Student: What is the target?

Tutor: It is an ABM domain-containing protein from Pleosporales, possibly just one domain of it. The site spans several strands, a helix and nearby loops, mixing hydrophobic and charged side chains.

Student: Here is the target: MTGILTTARLVFKDTSAREKAIEAFRKIIAFTTSNEPEVLQYVCALPVEDKSGTDIYMIEEYANQAASDAHLATKPVQDLIQLFTTGDVLAGPPEVHNCPVQHKKSLGQPLLVSSNPGIVLLHSTSTGADAWAKAVEDINELSFSAVVEDDETKGVPVGIDFR

And the starting design, an 83-residue minibinder: SIEEFIEELKKYEGEDSPEVRVFEKLAEMKSEDEYLSRISVYNLGGNKLLIYFYYEGDDGSSYSYYIYLDLDDEDDFEDFLSR

Computed backbone of the complex, before any changes:
Amino acid sequence: MTGILTTARLVFKDTSAREKAIEAFRKIIAFTTSNEPEVLQYVCALPVEDKSGTDIYMIEEYANQAASDAHLATKPVQDLIQLFTTGDVLAGPPEVHNCPVQHKKSLGQPLLVSSNPGIVLLHSTSTGADAWAKAVEDINELSFSAVVEDDETKGVPVGIDFR
Amino acid sequence: SIEEFIEELKKYEGEDSPEVRVFEKLAEMKSEDEYLSRISVYNLGGNKLLIYFYYEGDDGSSYSYYIYLDLDDEDDFEDFLSR
């Protein structure tokens, strides 16, 4: 089964608009934690350099496309979608990348449904996927690495956990 | 080692790529701060990175945070490298 790794950048009109989204994401996380074991990572990050308080960055990992589709169909996610489409909260369209996972290295790290660490790499070319997977296999400092398919950017999928 | 990772990354990105320079800076930061115990880097596509820092003190205290880094924003990039 092909895993899916999704990243999203969400820019809100103001801090109040972002707070509505944060509350909606809290409801999703609570539901997903209890009901969706095939959602493997679900990270809602608020970077400290965002002085305006208007950005959310999402990192999501699904065991397969069916898990991703099921997640989108849940009520709390549909409520979030309703907020985004009718609530006039976004400053612009979300920047979303839904990336099939080609290879994954995981050292048995616990499932992350929070802001705790996971190293996720987006790969923009499939020609390097097998070579990358082989090359990182022996780097013990990596607790998670993923090679993904991305048709819009050229990047090397890189997972790194500095211990 | 992180050095092995950086050397491998150079094969894909080139020695002077912005991502390589970021990882070199991260390795420097970790080597200089015994309390910086974990770093995670998320490549968001489009030369954009989300970086997680985790600090753990000898007394059991800990804190962490995320930064967002747009490698195409020259001021943002140079500010990061100067840390």

How are candidates judged?

Tutor: Each is compared with the current lead, initially the starting design. All structures and binding outcomes here are computed, not measured.

Student: Take N43L with R83Q. The binder's strand residue N43 touches target L122, and its terminal R83 forms a salt bridge with target E49.

Tutor: This candidate ranks lower, with no reliable pose. Losing the charge pair or the polar amide may matter, but the effects can't be separated.

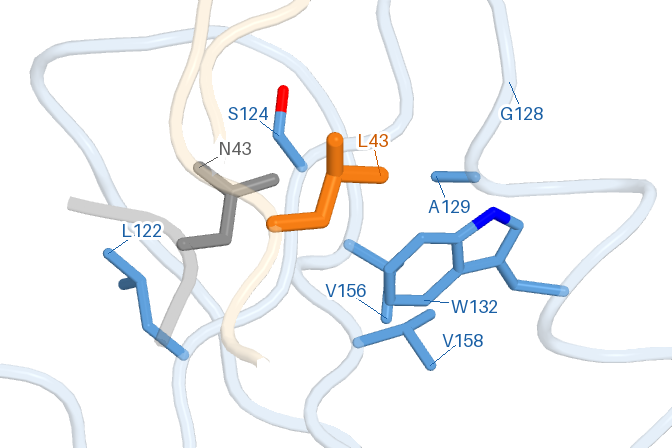
N43L near target L122, W132 and V156, with the old side chain gray, the new one orange and target residues blue. Here and below, any dashes link polar atoms that lie close in one sampled model; the text counts only contacts that most of the models share.

Student: What about S1R and F5M? S1's backbone hydrogen-bonds to target E141, while F5, in the first helix, lies against target W132, I139, V158 and I160.

Tutor: Predicted binding is weaker, and the binder's placement is uncertain. Flexible methionine may suit that hydrophobic patch poorly, though the arginine could also be responsible.

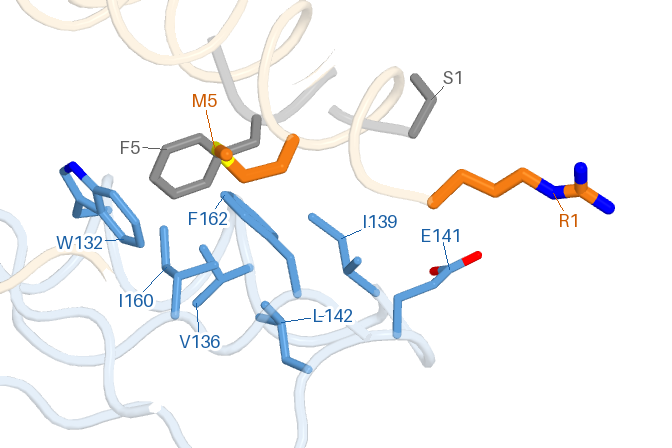
F5M and S1R with target W132, I139, E141 and I160.

Student: On the third strand, Y65 touches target V48, and Y66 covers target V43 and A45 while pairing backbones with V48. How do Y65Q and Y66I fare?

Tutor: They underperform in silico, giving no dependable pose. Removing both rings probably strips packing from around that backbone pairing.

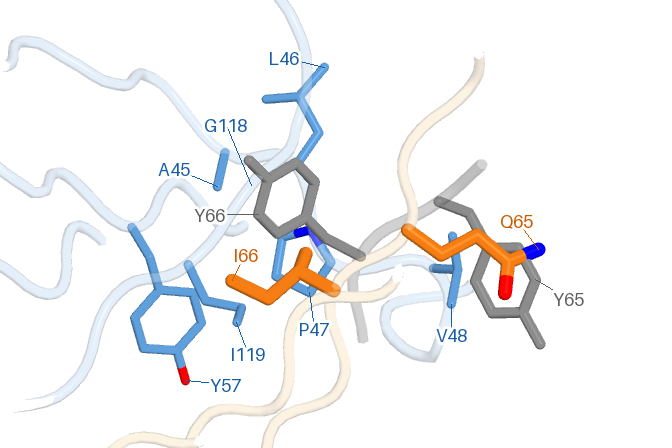
Y66I and Y65Q with target A45, P47 and V48.

Student: Suppose F5I comes with R38Y. F5 occupies the hydrophobic patch, and R38, on the first strand, touches target P117 and salt-bridges to D161.

Tutor: The candidate ranks higher and becomes the current lead. I5 meets target I139 and L142, and Y38 rests against D161 without the salt bridge. A branched side chain may fit the patch better, but either mutation could explain the gain.

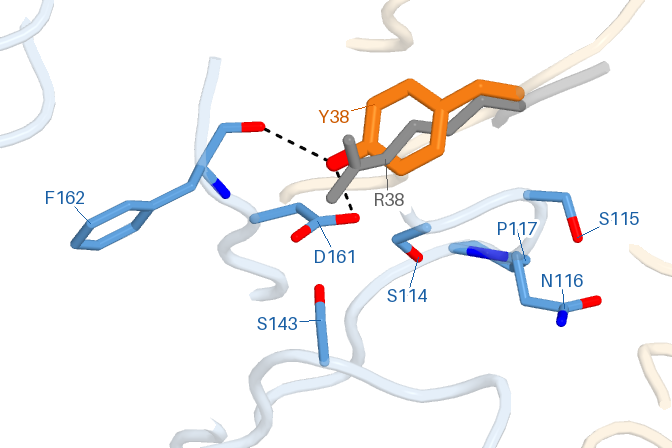
R38Y beside target N116, P117 and D161.

Student: And Y65L with R83Q, changing the partners of target V48 and E49?

Tutor: Predicted binding is far weaker, with no trustworthy pose. Leucine may be a poor substitute for the ring, though the lost charge clouds that reading.

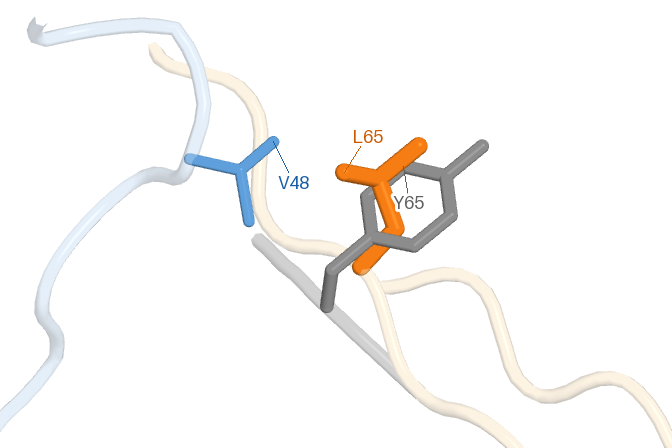
Y65L, laid onto the earlier design's pose, beside target V48.

Student: What of I39V and Y68A? In the current lead, I39 only grazes target G118 and D161, and Y68 sits against target P47 and Y57.

Tutor: This pair outperforms in silico and is carried forward. V39 makes a backbone hydrogen bond with target I160, A68 keeps both neighbours, and binder L50 gains contact with target I59. Smaller side chains may let the strands settle closer.

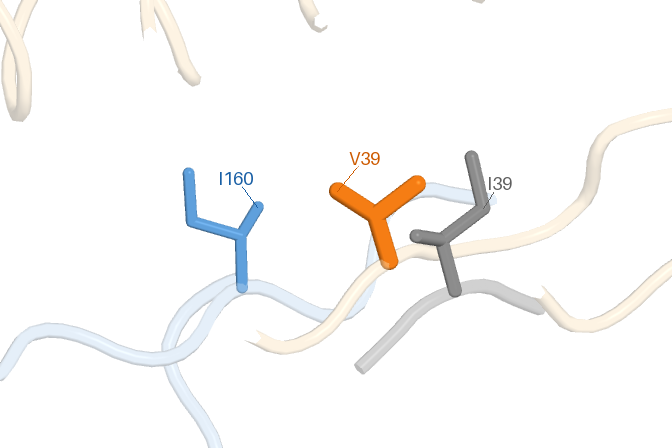
I39V next to target I160.

Student: How about E8R and Y38H? Helical E8 touches target W132 and A135, and Y38 now spreads over target P117, I119, D161 and R163.

Tutor: That ranks lower. R8 hydrogen-bonds to A135's backbone and reaches I139, but leaves W132. H38 hydrogen-bonds to D161 and keeps R163, but loses P117 and I119. The new bonds may not repay the lost packing.

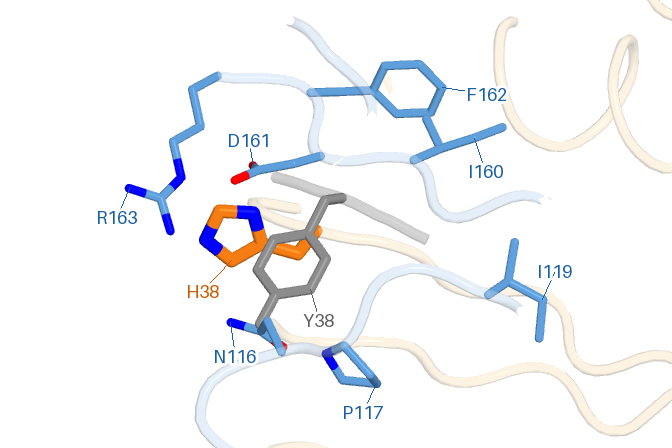
Y38H among target P117, I119, D161 and R163.

Student: And E8D with Y42F, shortening the side chain beside target W132 and A135 and altering a ring against target I59?

Tutor: The candidate is predicted to bind more weakly. F42 adds target I119 and L121, but D8 retains only W132, and binder E4, L9 and Y12 each lose a partner. Aspartate, a poor helix former, may unsettle that helix.

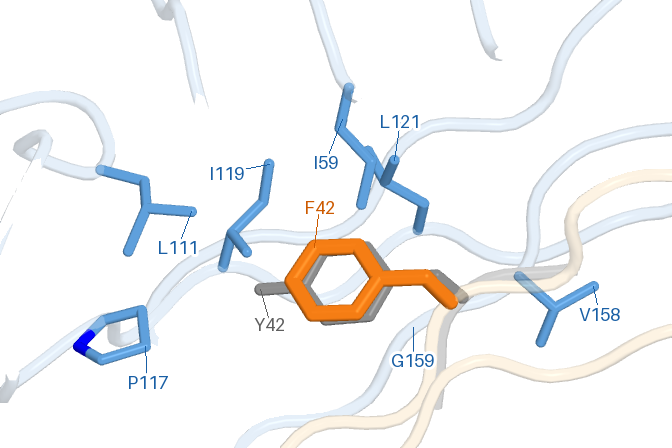
Y42F with target I59, I119 and L121.

Student: Consider K48R and I67R. The binder's K48 hardly reaches target E95, and I67 just brushes target P47, V48 and E49.

Tutor: Predicted binding is stronger, so both join the current lead. R48 salt-bridges to E95 and lies against target R9 despite their like charges. R67 rests on E49, and binder A68 gains a backbone hydrogen bond there, while R83's salt bridge disappears. Arginine's reach plausibly suits these acidic residues.

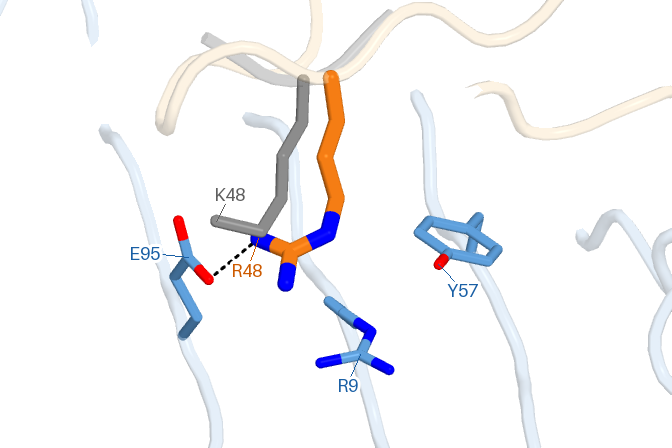
K48R with target R9, Y57 and E95.

Student: What do E4R and N43Q do? E4 touches target I139 near the like-charged E141, and N43 contacts target L121 and L122.

Tutor: The ranking is essentially unchanged, so neither is kept. R4 salt-bridges to target D138, and Q43 pairs backbones with L121, but binder L44 loses its hydrogen bond to target T7. Gains and losses may cancel.

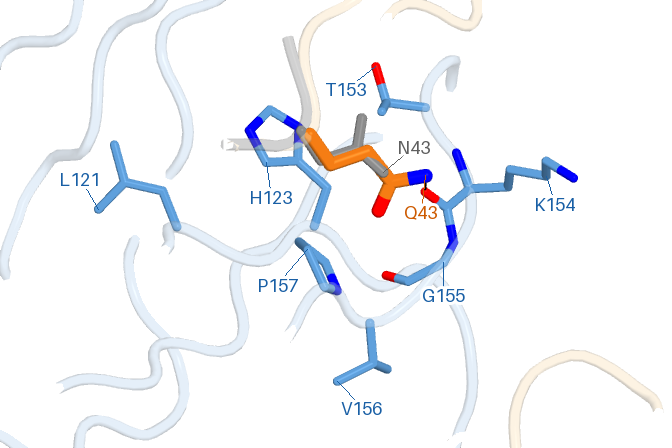
N43Q near target L121, G155 and P157.

Student: And I5V with E8A? I5 nestles among target I139, L142 and I160, and E8 adjoins W132 and A135.

Tutor: They perform about the same in silico, and the current lead stays. V5 trades L142 for target F162, while A8 still touches W132. A branched hydrophobe seems sufficient at 5, and the charge at 8 looks dispensable.

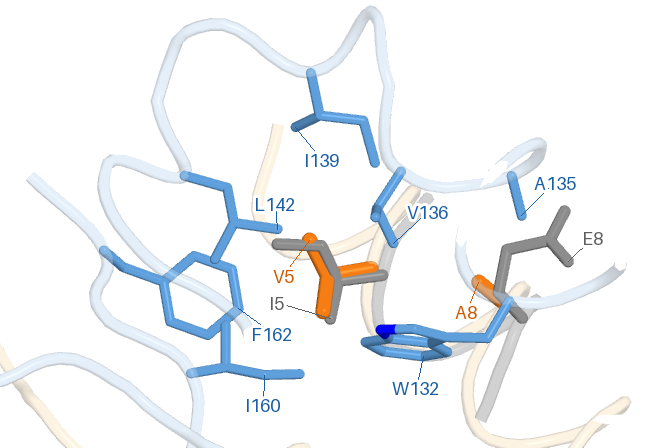
I5V and E8A with target W132, I139, I160 and F162.

Student: What about K30M and L44V? K30, in the second helix, leans on target F162. L44 touches target T7 and Y57, with a backbone hydrogen bond to T7.

Tutor: This candidate is predicted to bind more tightly and becomes the current lead. Both keep their packing partners; the bond to T7 goes, but binder G46 gains a backbone bond to target E95. Uncharged methionine may suit the aromatic ring, and valine favors strands, though neither is tested alone.

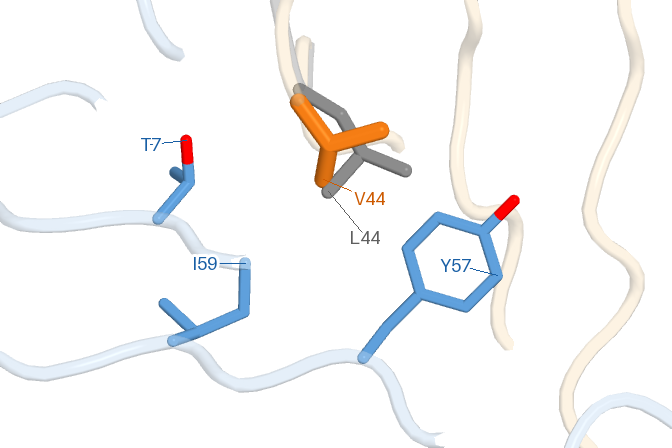
L44V against target T7, Y57 and I59.

Student: Take Y12E and F23D. Y12 contacts target G128, A131, W132 and V156 and hydrogen-bonds to W132's backbone. F23 covers target V158 and I160.

Tutor: They rank far lower, and no convincing pose emerges. Carboxylates replacing rings on a hydrophobic surface probably lose packing and are costly to bury.

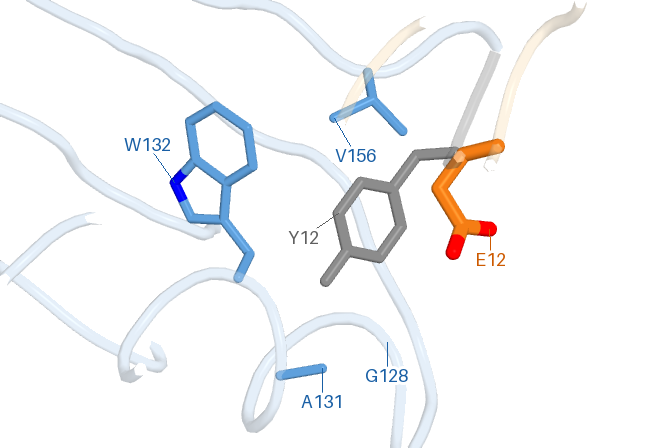
Y12E, laid onto the earlier design's pose, with target G128, A131, W132 and V156.

Student: And R48Q with A68W? R48 bridges to target E95 beside R9, while A68 touches target P47 and Y57 and hydrogen-bonds to E49.

Tutor: The pair underperforms badly in silico, without a reliable pose. Glutamine cannot form the salt bridge, and tryptophan may crowd the site, although tyrosine once fitted there.

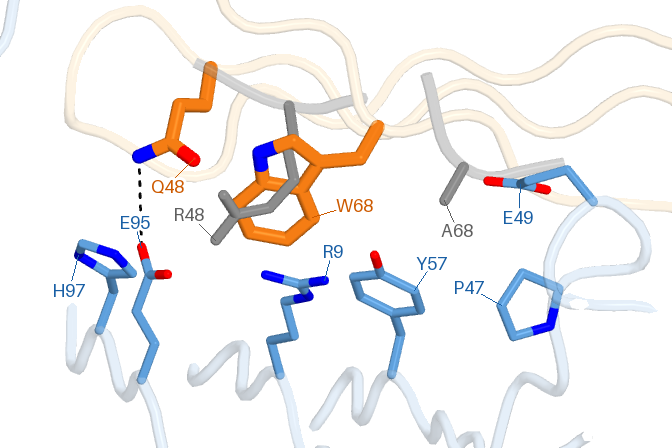
A68W and R48Q with target R9, P47, Y57 and E95.

Student: How about Y54Q and A68N? The binder's Y54 has no steady target contact, and A68 sits by target P47, E49 and Y57.

Tutor: Predicted binding is much weaker. Q54 skims target N116, and N68 hydrogen-bonds to Y57 but leaves P47. Binder Y12 and G46 lose their hydrogen bonds to the target. The binder may shift, though the contacts don't fully explain so large a drop.

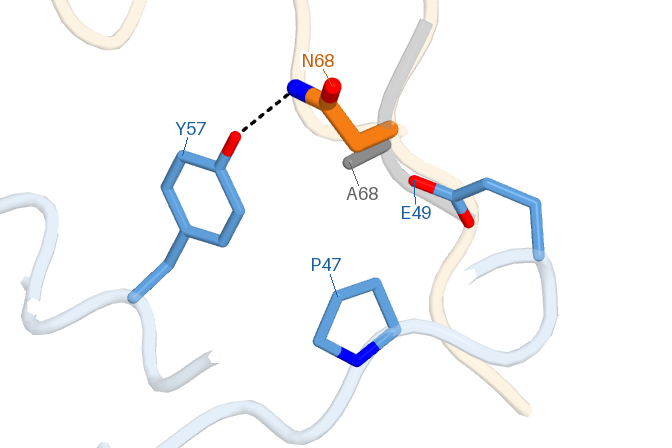
A68N with target P47, E49 and Y57.

Student: What of Y38N and V39E? Y38 hydrogen-bonds to target N116's backbone and lies along D161, F162 and R163. V39 touches target I160.

Tutor: This ranks lower. N38 retains only F162, and E39 pairs backbones with that residue. Binder I5, F23 and M30 each lose a hydrophobic contact, which probably outweighs the new backbone bonding.

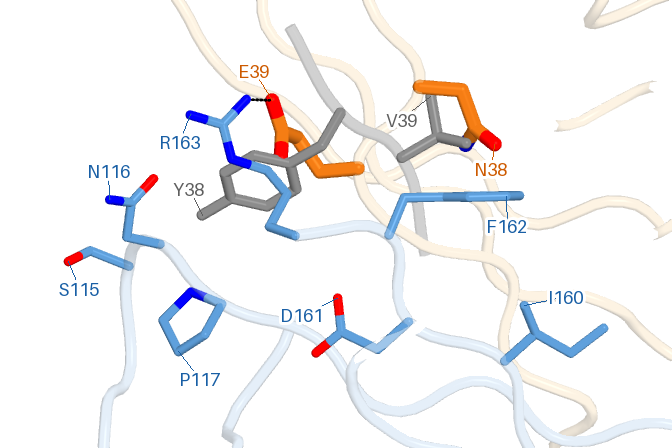
Y38N and V39E with target N116, I160, F162 and R163.

Student: And G45K with Y66F? G45 scarcely contacts target E95 and H97, while Y66 covers target V43 and A45 and pairs with V48.

Tutor: The candidate is predicted to bind far more weakly. F66 preserves those contacts. K45 touches H97 and hydrogen-bonds to target V96's backbone, but binder G46 loses its bond to E95. The turn may need glycine's flexibility, though the missing hydroxyl could matter too.

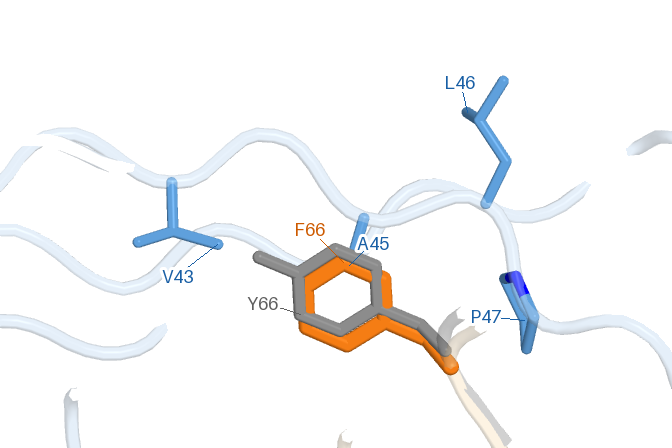
Y66F with target V43, A45 and P47.

Student: Which design comes out best overall?

Tutor: The one carrying F5I, K30M, R38Y, I39V, L44V, K48R, I67R and Y68A. It ranks far higher than the start, with a confidently predicted interface.

Its sequence is: SIEEIIEELKKYEGEDSPEVRVFEKLAEMMSEDEYLSYVSVYNVGGNRLLIYFYYEGDDGSSYSYYRALDLDDEDDFEDFLSR

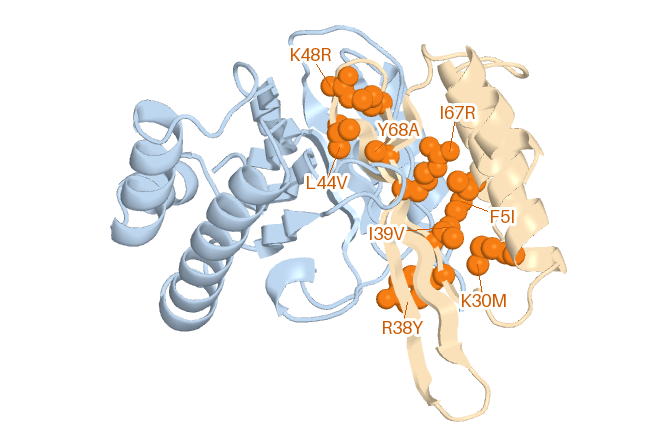
The final complex, with the target pale blue, the binder pale orange and side chains that differ from the start as orange spheres.

Student: So what does this target want from a binder?

Tutor: The predictions favor hydrophobic cover from the binder's helices: a branched residue at 5, rings at 12 and 23, and methionine at 30, facing target W132, I139, V158, I160 and F162. On the binder's strands, they favor tyrosine at 38 along target D161 to R163, tyrosines at 65 and 66 around target V48, and compact V39, V44 and A68. Arginines at 48 and 67 suit target E95 and E49, with glycine retained at 45.

They disfavor acids on the hydrophobic patch, smaller polar residues at 38, tryptophan or asparagine at 68, and new hydrogen bonds gained at the cost of packing. Since the mutations come in pairs, each preference remains an inference.